Designing a Minibinder for an AMP-Binding Protein from Leuconostoc mesenteroides

How can a small protein cover a surface that is partly oily and partly charged? This site on the AMP-binding protein from Leuconostoc mesenteroides mixes aliphatic and aromatic side chains with charged groups and exposed backbone. A binder has to bury the hydrocarbon without leaving polar groups short of partners. Every structure and binding verdict here comes from computation, not experiment.

Target sequence, possibly one domain of the protein: MSVLLDRLNKQLELHENEIQLIDVKSEIKLTGKETKEAIHLFREQFINQNIQRGDVVLIGLENSIWITIIEQALWGIGAIAHPVAETTGIKEILSEFTAYRYSGAIVSDRLRMELANQEILSERSFEVLSHLVNFFHSTALL

Starting binder, 63 residues: QPIEFSDGGFRLFNLLYREAEKIYEEISDPEERKKIIREMLEDLARLTPGFKPFVEIFFKIFL

Predicted starting complex, target first:
């Protein structure tokens, strides 16, 4: 049992009607309840994609509240979150594939296009989930 | 206090800093605080690669 996750969840519950996350760029603000619901929805998506305990997921997104939500969803499954800077060069990203066996990746549209131009994605064993962040932003959670 | 997301920064370090501040408000026993904070640091180091170099710095601030 993770002490970190227990404390983070407790804070969301204690502040369920209070703003807990603010995304300054998009001006999205989430209460503790909305944050917990977002974490749950991403966790369900990862489970549906067969992300399991011990699996490693690459996160290559611009800085936003969604990175934190995705990390907590992965941690809730017992998976490992591996964030990299969205501005990371393609050569450095490709070197990460030799260091970790990723089960999935959630990347910005820019990184998705860069990775799609590489032969490694044609042989990859993980799913690019960048559109889930956009879909999530525009429909169900807000 | 809500977490604000903008450009840059040490997001995971700031998350732990906030939790440590709450632990200091909730728990008066220094040894109990140290134990909980150590457990959180160990959890984060296990759950996200690359955080390990910050463990010593965080430990010095709060312990």
């Amino acid at each position: 049992m993770s002490v970190l996750l227990d404390r983070l969840n407790k804070q969301l519950e204690l502040h369920e009607n209070e703003i807990q996350l603010i995304d300054v760029k998009s001006e999205i603000k989430l209460t503790g309840k909305e944050t917990k619901e977002a974490i749950h929805l991403f966790r369900e998506q990862f489970i549906n994609q067969n992300i399991q305990r011990g699996d490693v997921v690459l996160i290559g997104l611009e800085n936003s509240i969604w990175i934190t939500i995705i990390e907590q969803a992965l941690w809730g499954i017992g998976a490992i979150a591996h964030p990299v800077a969205e501005t990371t060069g393609i050569k450095e990203i490709l070197s990460e594939f030799t260091a970790y066996r990723y089960s999935g990746a959630i990347v910005s549209d820019r990184l998705r296009m860069e990775l799609a131009n590489q032969e490694i994605l044609s042989e990859r064993s993980f799913e690019v989930l960048s559109h889930l962040v956009n879909f999530f932003h525009s429909t169900a959670l807000l | 206090q809500p977490i604000e997301f903008s450009d840059g920064g040490f997001r995971l370090f700031n998350l732990l800093y906030r939790e440590a501040e709450k632990i200091y408000e909730e728990i008066s026993d220094p040894e109990e605080r140290k134990k909980i904070i150590r457990e959180m640091l160990e959890d984060l180091a296990r759950l996200t690669p690359g955080f390990k170099p910050f463990v010593e710095i965080f430990f010095k601030i709060f312990l």

All mutations are in the binder. Each design is built on and compared with the baseline, the best design so far, which is initially the starting binder.

1. Problem: Is the binder predicted to be worse after L47Q? Solution: No, it is predicted to bind about the same. Like leucine, glutamine at this helix 2 position rests against target Trp75, with backbone hydrogen bonds to target Trp75 and Ala81. Those bonds need no particular side chain, which may explain the tolerance. Binder Thr48 trades its bond to target Ala81 for contact with target Pro83. The baseline stays.

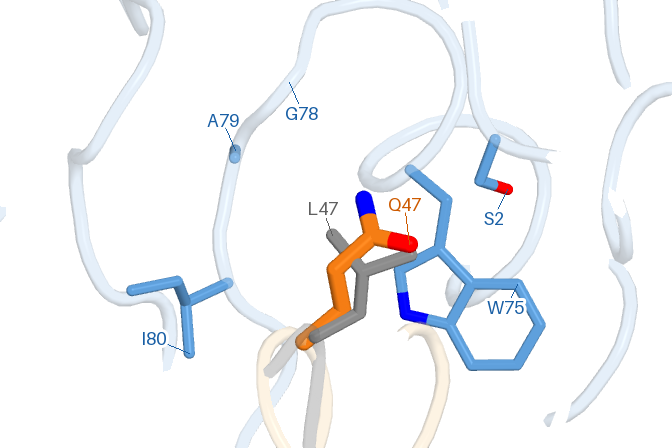
L47Q beside target Trp75, Ala79 and Ile80, with the old side chain gray, the new one orange and target residues blue. In every panel, a dashed line is a polar contact in that particular model; a bond that most other predictions lack is treated as absent in the text.

2. Problem: Is M40H bad news for predicted binding? Solution: Yes, it suffers. Met40, in helix 2, lies against target Leu4, whereas the histidine variant cannot be placed reliably on the target. A rigid, polar ring may suit this oily patch poorly, though without a dependable structure that is conjecture. Met40 remains.

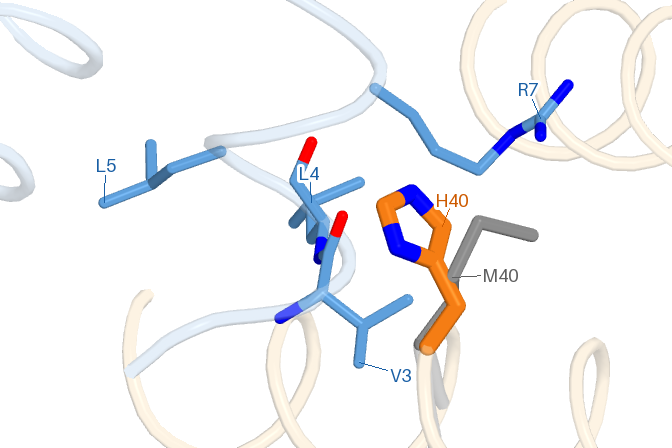
M40H near target Val3, Leu4 and Arg7, with the variant laid onto the earlier design's pose.

3. Problem: Do I3L, E4Q and D43I improve modelled complementarity with the target? Solution: No, predicted binding worsens, and the arrangement of the complex is uncertain. In the baseline, loop residues Ile3 and Glu4 run alongside target Ile22, while Asp43 in helix 2 hydrogen-bonds to target Ser2 and the backbone of Val3 and Leu4. An isoleucine side chain cannot make those bonds, but the mutations cannot be judged separately. None is kept.

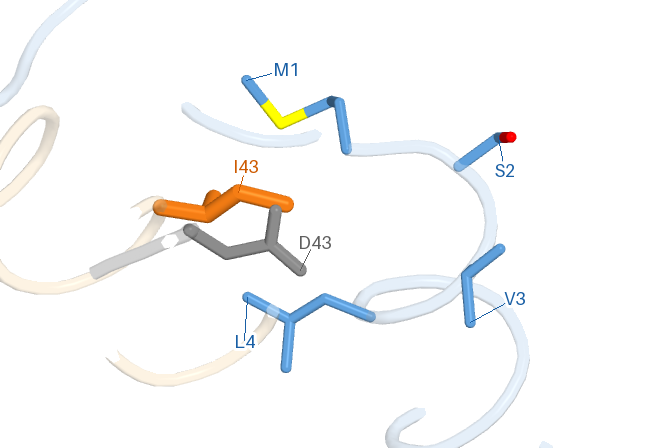
D43I beside target Ser2, Val3 and Leu4.

4. Problem: Does L47M leave a worse binder in the prediction? Solution: No, a better one. Methionine retains leucine's contact with target Trp75 and the backbone bonds to target Trp75 and Ala81. Its flexible, sulfur-containing chain may fit the aromatic ring more comfortably. The contacts themselves do not explain the gain, since binder Ser6 even loses a bond to target Asn63. L47M enters the baseline.

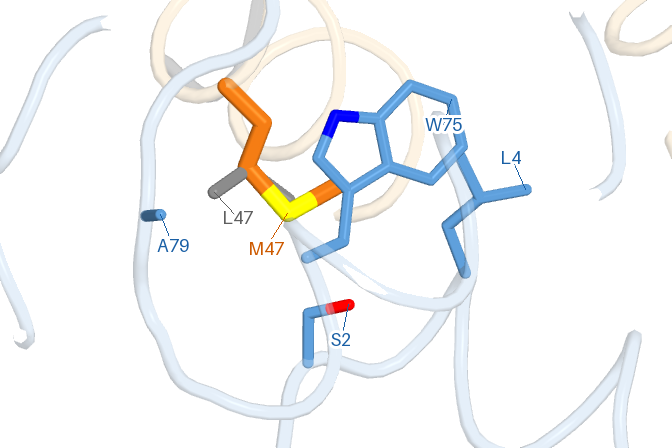
L47M with target Ser2, Leu4, Trp75 and Ala79.

5. Problem: Are E4R, F5G and L15F bad news for predicted binding? Solution: Yes, it suffers badly. Position 4 only grazes the target either way. Glycine at loop position 5 gives up phenylalanine's packing against target Ser64, Ile65 and Thr68. Phe15, in helix 1, reaches target Arg7 and Gln11 as well as Leu8, but binder Arg11 loses its salt bridge to target Glu71. The losses plausibly outweigh the gains, with no single mutation provably responsible. The baseline stands.

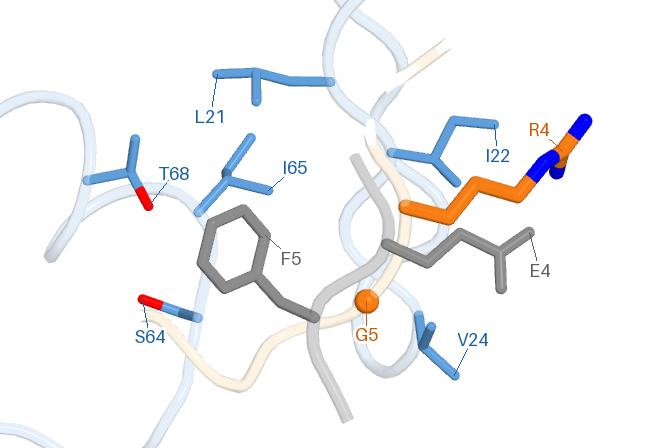
F5G and E4R near target Ile22, Ser64, Ile65 and Thr68.

6. Problem: Does R46I improve the modelled fit? Solution: No, predicted binding worsens. Arg46, in helix 2, only brushes target Ser2 and Ile80, and isoleucine merely brushes Ile80. Binder Pro49 also loses contact with target Tyr100. The cost may be indirect, as a beta-branched residue is less favorable in a helix. Arg46 stays.

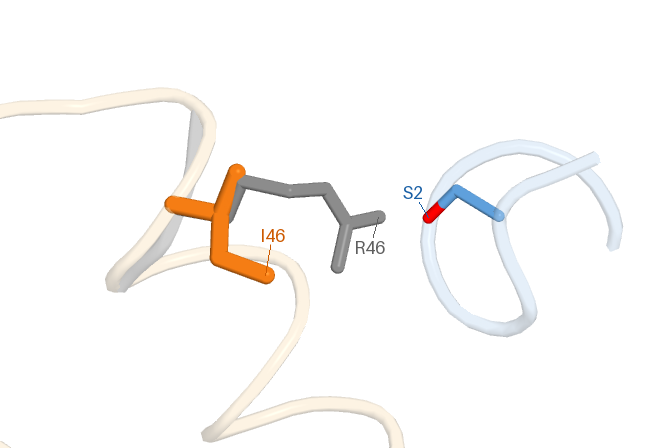
R46I near target Ser2.

7. Problem: Is the binder expected to be worse after G8P? Solution: No, it is expected to bind far better. Gly8, early in helix 1, scarcely reaches target Asn63, whereas proline nestles against target Pro83, Val84 and Ala85. Proline is well tolerated at the start of a helix, and here it probably both stiffens the backbone and covers a nonpolar patch. G8P joins the baseline.

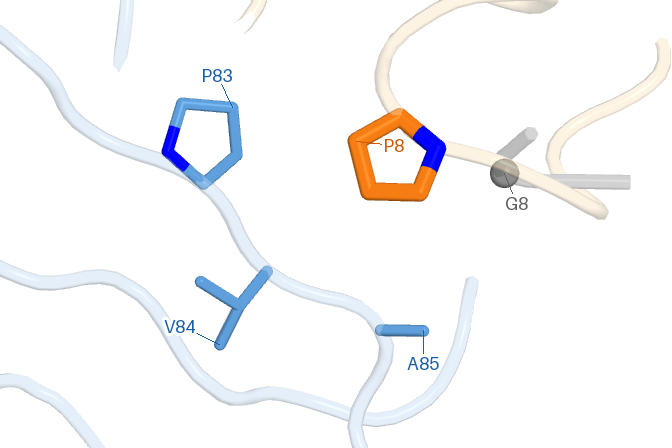
G8P with target Pro83, Val84 and Ala85, the old binder laid onto the new pose.

8. Problem: Do R11K, L12N and E39Q spell trouble for predicted binding? Solution: Yes, it declines. In helix 1, Arg11 forms a salt bridge with target Glu71, but lysine turns to target Asn63 instead. Asn12 hydrogen-bonds to target Glu71, abandoning leucine's contact with target Trp75. Position 39, in helix 2, touches target Val3 either way. The new bonds seem a poor trade for a charge pair and nonpolar packing, though the shares are unknown. All are dropped.

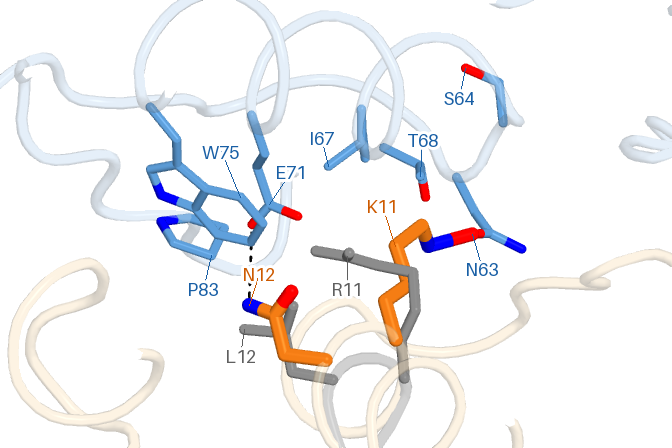
R11K and L12N near target Asn63, Glu71 and Trp75.

9. Problem: Does M40I improve modelled complementarity? Solution: No, predicted binding is far worse. Isoleucine touches target Val3 and Arg7 in addition to methionine's partner, Leu4, while binder Pro49 loses target His82. The branched side chain may shift how this particular baseline sits, but the contacts do not account for so large a drop. Met40 is retained.

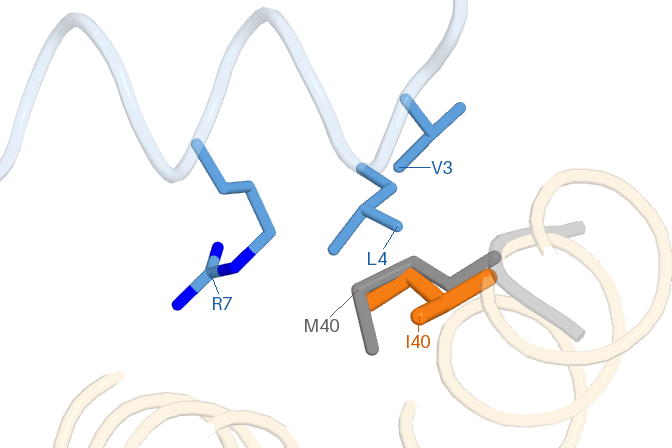
M40I with target Val3, Leu4 and Arg7.

10. Problem: Does P49A make a worse binder in the model? Solution: No, it is predicted to bind better. In the loop after helix 2, alanine gives up proline's contact with target Ile80, keeps target His82 and Tyr100, and adds a backbone hydrogen bond to target Ala81. Proline has no backbone NH to donate, so restoring one beside a target strand is a likely reason. P49A is carried forward.

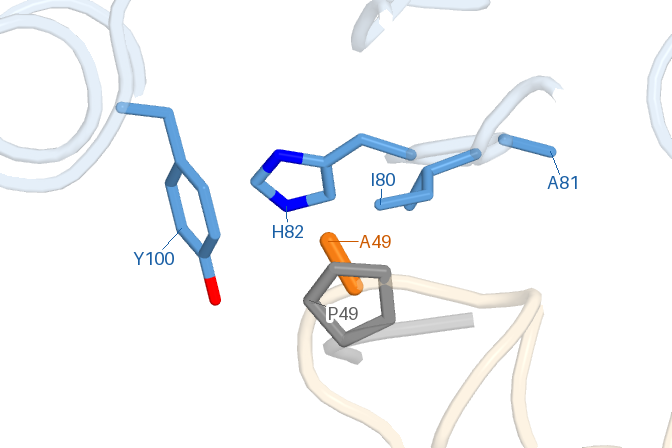
P49A with target Ile80, Ala81, His82 and Tyr100.

11. Problem: Is E39D bad news for predicted binding? Solution: No, it is neutral news. Aspartate keeps the negative charge and still touches target Val3, so glutamate's extra length appears unnecessary. The baseline keeps Glu39.

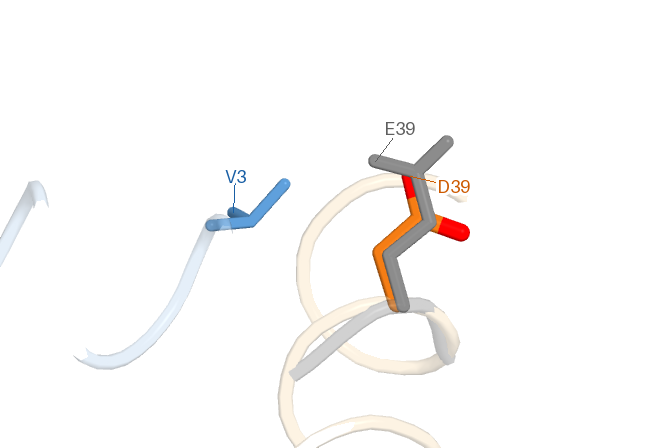
E39D beside target Val3.

12. Problem: Do G9A, K22R and F51M improve the modelled interface? Solution: Yes, predicted binding improves. Position 9 has no lasting target contact either way, though alanine may steady helix 1. Arg22, in the same helix, preserves lysine's hydrogen bond and packing with target Gln11. Met51, in helix 3, reaches target Pro83, where phenylalanine had no consistent partner. Binder Thr48 moves from target Pro83 to Trp75, and binder Gly50 gains a backbone bond to target Tyr100. The credit belongs to the set, which enters the baseline whole.

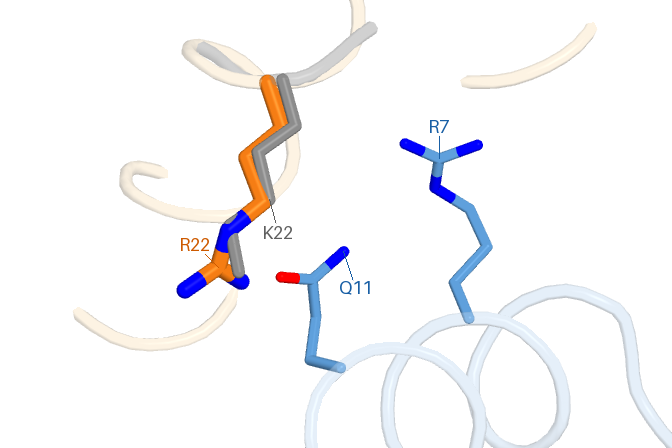
K22R with target Arg7 and Gln11.

13. Problem: Is the binder predicted to be worse after L12N alone? Solution: Yes, it is. Leu12 now only skims target Glu71 and Trp75, and asparagine again hydrogen-bonds to Glu71. Elsewhere the contacts rearrange: binder Gly50 loses target Tyr100, and binder Met51 loses target Pro83. Leucine may support neighboring packing in a way that the new bond cannot replace, consistent with design 8. Leu12 stays.

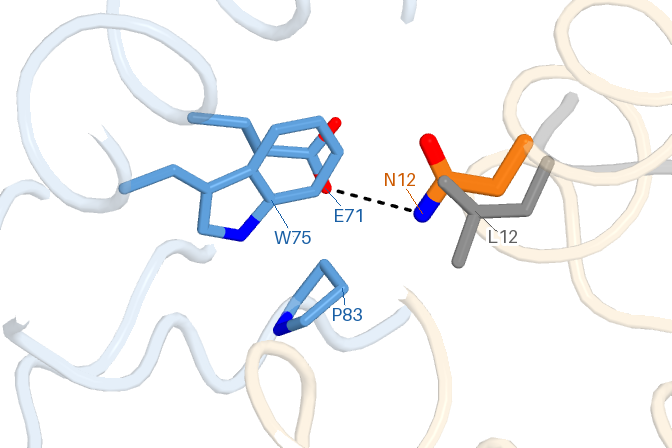
L12N with target Glu71, Trp75 and Pro83.

14. Problem: Do L15M, M40I and L44F hurt predicted binding? Solution: No, the result is about even. Met15 extends from target Leu8 to Leu4 and Trp75, and Ile40 adds target Arg7. Phe44, in helix 2, keeps target Leu4 but loses Trp75. The nonpolar patch stays covered, so gains and losses may cancel. The baseline is unchanged.

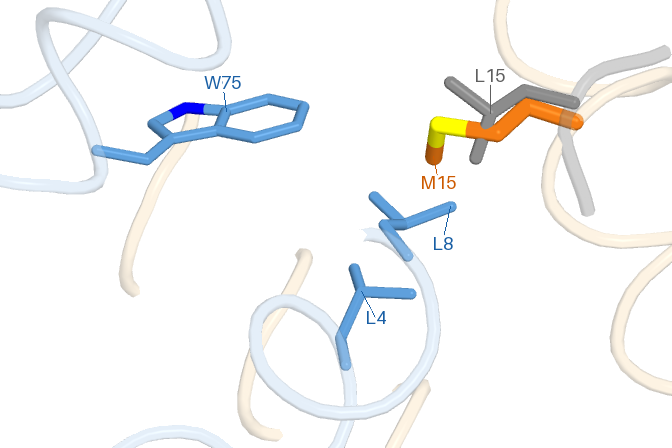
L15M with target Leu4, Leu8 and Trp75.

15. Problem: Do R11L, E19Y and E39I improve modelled complementarity? Solution: No, predicted binding falls sharply. Leu11 touches target Asn63 and Ile67 but cannot pair with target Glu71. Tyr19, in helix 1, lies against target Leu8 and Gln11 but forfeits glutamate's salt bridge to target Arg7. Ile39 still meets target Val3. Removing these charge pairs is the likeliest cause, although neither loss is tested alone. The set is discarded.

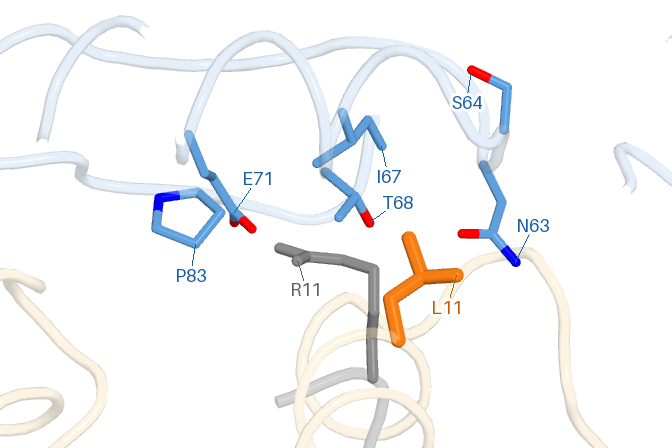
R11L near target Asn63, Ile67 and Glu71.

16. Problem: On the present baseline, does M40I give a worse predicted binder? Solution: No, it is predicted to bind about the same. Isoleucine keeps target Leu4 and adds Arg7, with no other contact lost. The contrast with design 9 suggests that context matters: the mutations adopted since then may help the binder accommodate a branched residue. Met40 remains.

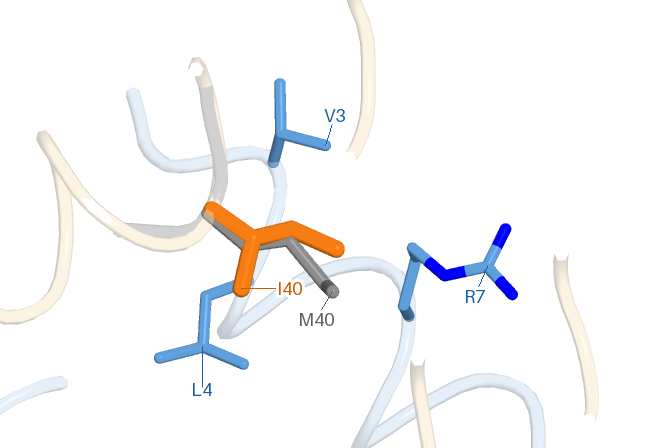
M40I near target Val3, Leu4 and Arg7.

17. Problem: Are E39K, M40Q and D43G bad news for predicted binding? Solution: Yes, very bad, and no trustworthy complex emerges. These helix 2 mutations reverse a charge beside target Val3, make the partner of target Leu4 polar, and remove the aspartate that bonds to the backbone of both. Glycine may also loosen the helix. Any of these could contribute, and none is kept.

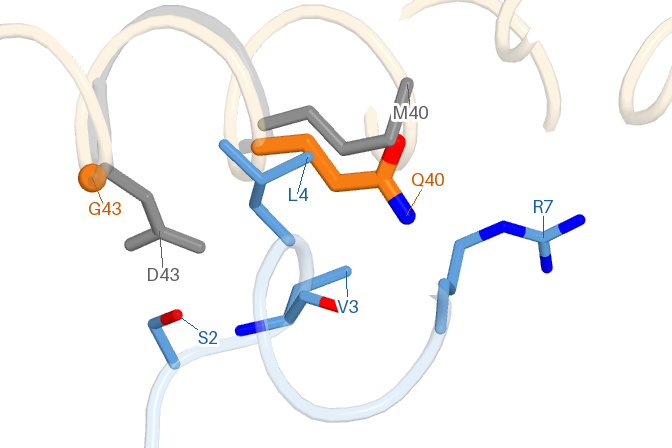
D43G and M40Q near target Ser2, Val3, Leu4 and Arg7, with the variant laid onto the earlier design's pose.

18. Problem: Does I23V improve the modelled fit? Solution: No, predicted binding is essentially unchanged. Ile23, in helix 1, leans on target Arg7, which the shorter valine hardly reaches. That contact seems to contribute little. The baseline keeps Ile23.

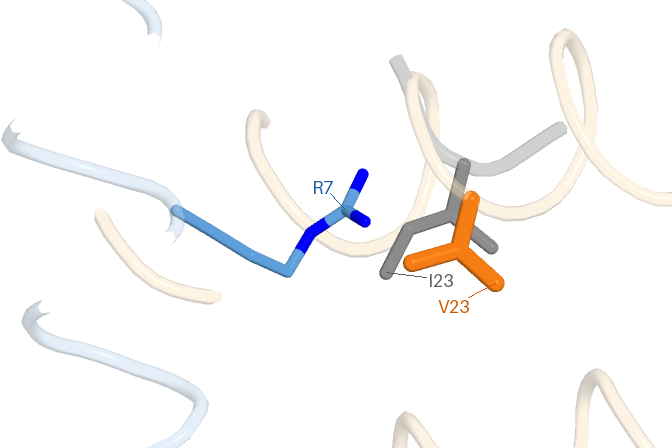
I23V beside target Arg7.

The best design overall is design 12, carrying G8P, G9A, K22R, L47M, P49A and F51M. It is predicted to bind far better than the starting binder, and its interface is modelled with confidence.

Final sequence: QPIEFSDPAFRLFNLLYREAERIYEEISDPEERKKIIREMLEDLARMTAGMKPFVEIFFKIFL

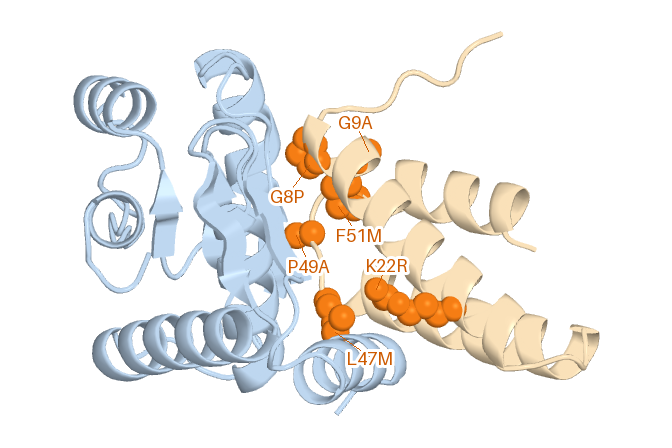
The final complex, with the target pale blue, the binder pale orange and side chains that differ from the start as orange spheres.

What does this target want from a binder? The predictions favor nonpolar cover for target Leu4, Leu8 and Trp75, supplied by binder Leu15, Leu16, Met40, Leu44 and Met47. They favor proline at binder position 8, against target Pro83, Val84 and Ala85, and alanine at 49, whose backbone can bond to target Ala81. Binder Met51 and Arg22 meet target Pro83 and Gln11 respectively, though their benefit is seen only together with Ala9.

Around this packing, the predictions favor keeping polar partners: binder Arg11 for target Glu71, binder Glu19 and Glu26 for target Arg7, and binder Asp43 for the backbone of target Val3 and Leu4. That advice rests on modelled contacts and combined mutations, and Glu26 is never varied. Binder positions 23 and 39 tolerate slightly shorter side chains.

The predictions argue against trading salt bridges for hydrocarbon, and against asparagine at binder position 12, isoleucine at 46 and polar residues at 40, where even isoleucine is tolerated only in some backgrounds. An added contact is no guarantee of better predicted binding, especially when other contacts are lost along the way.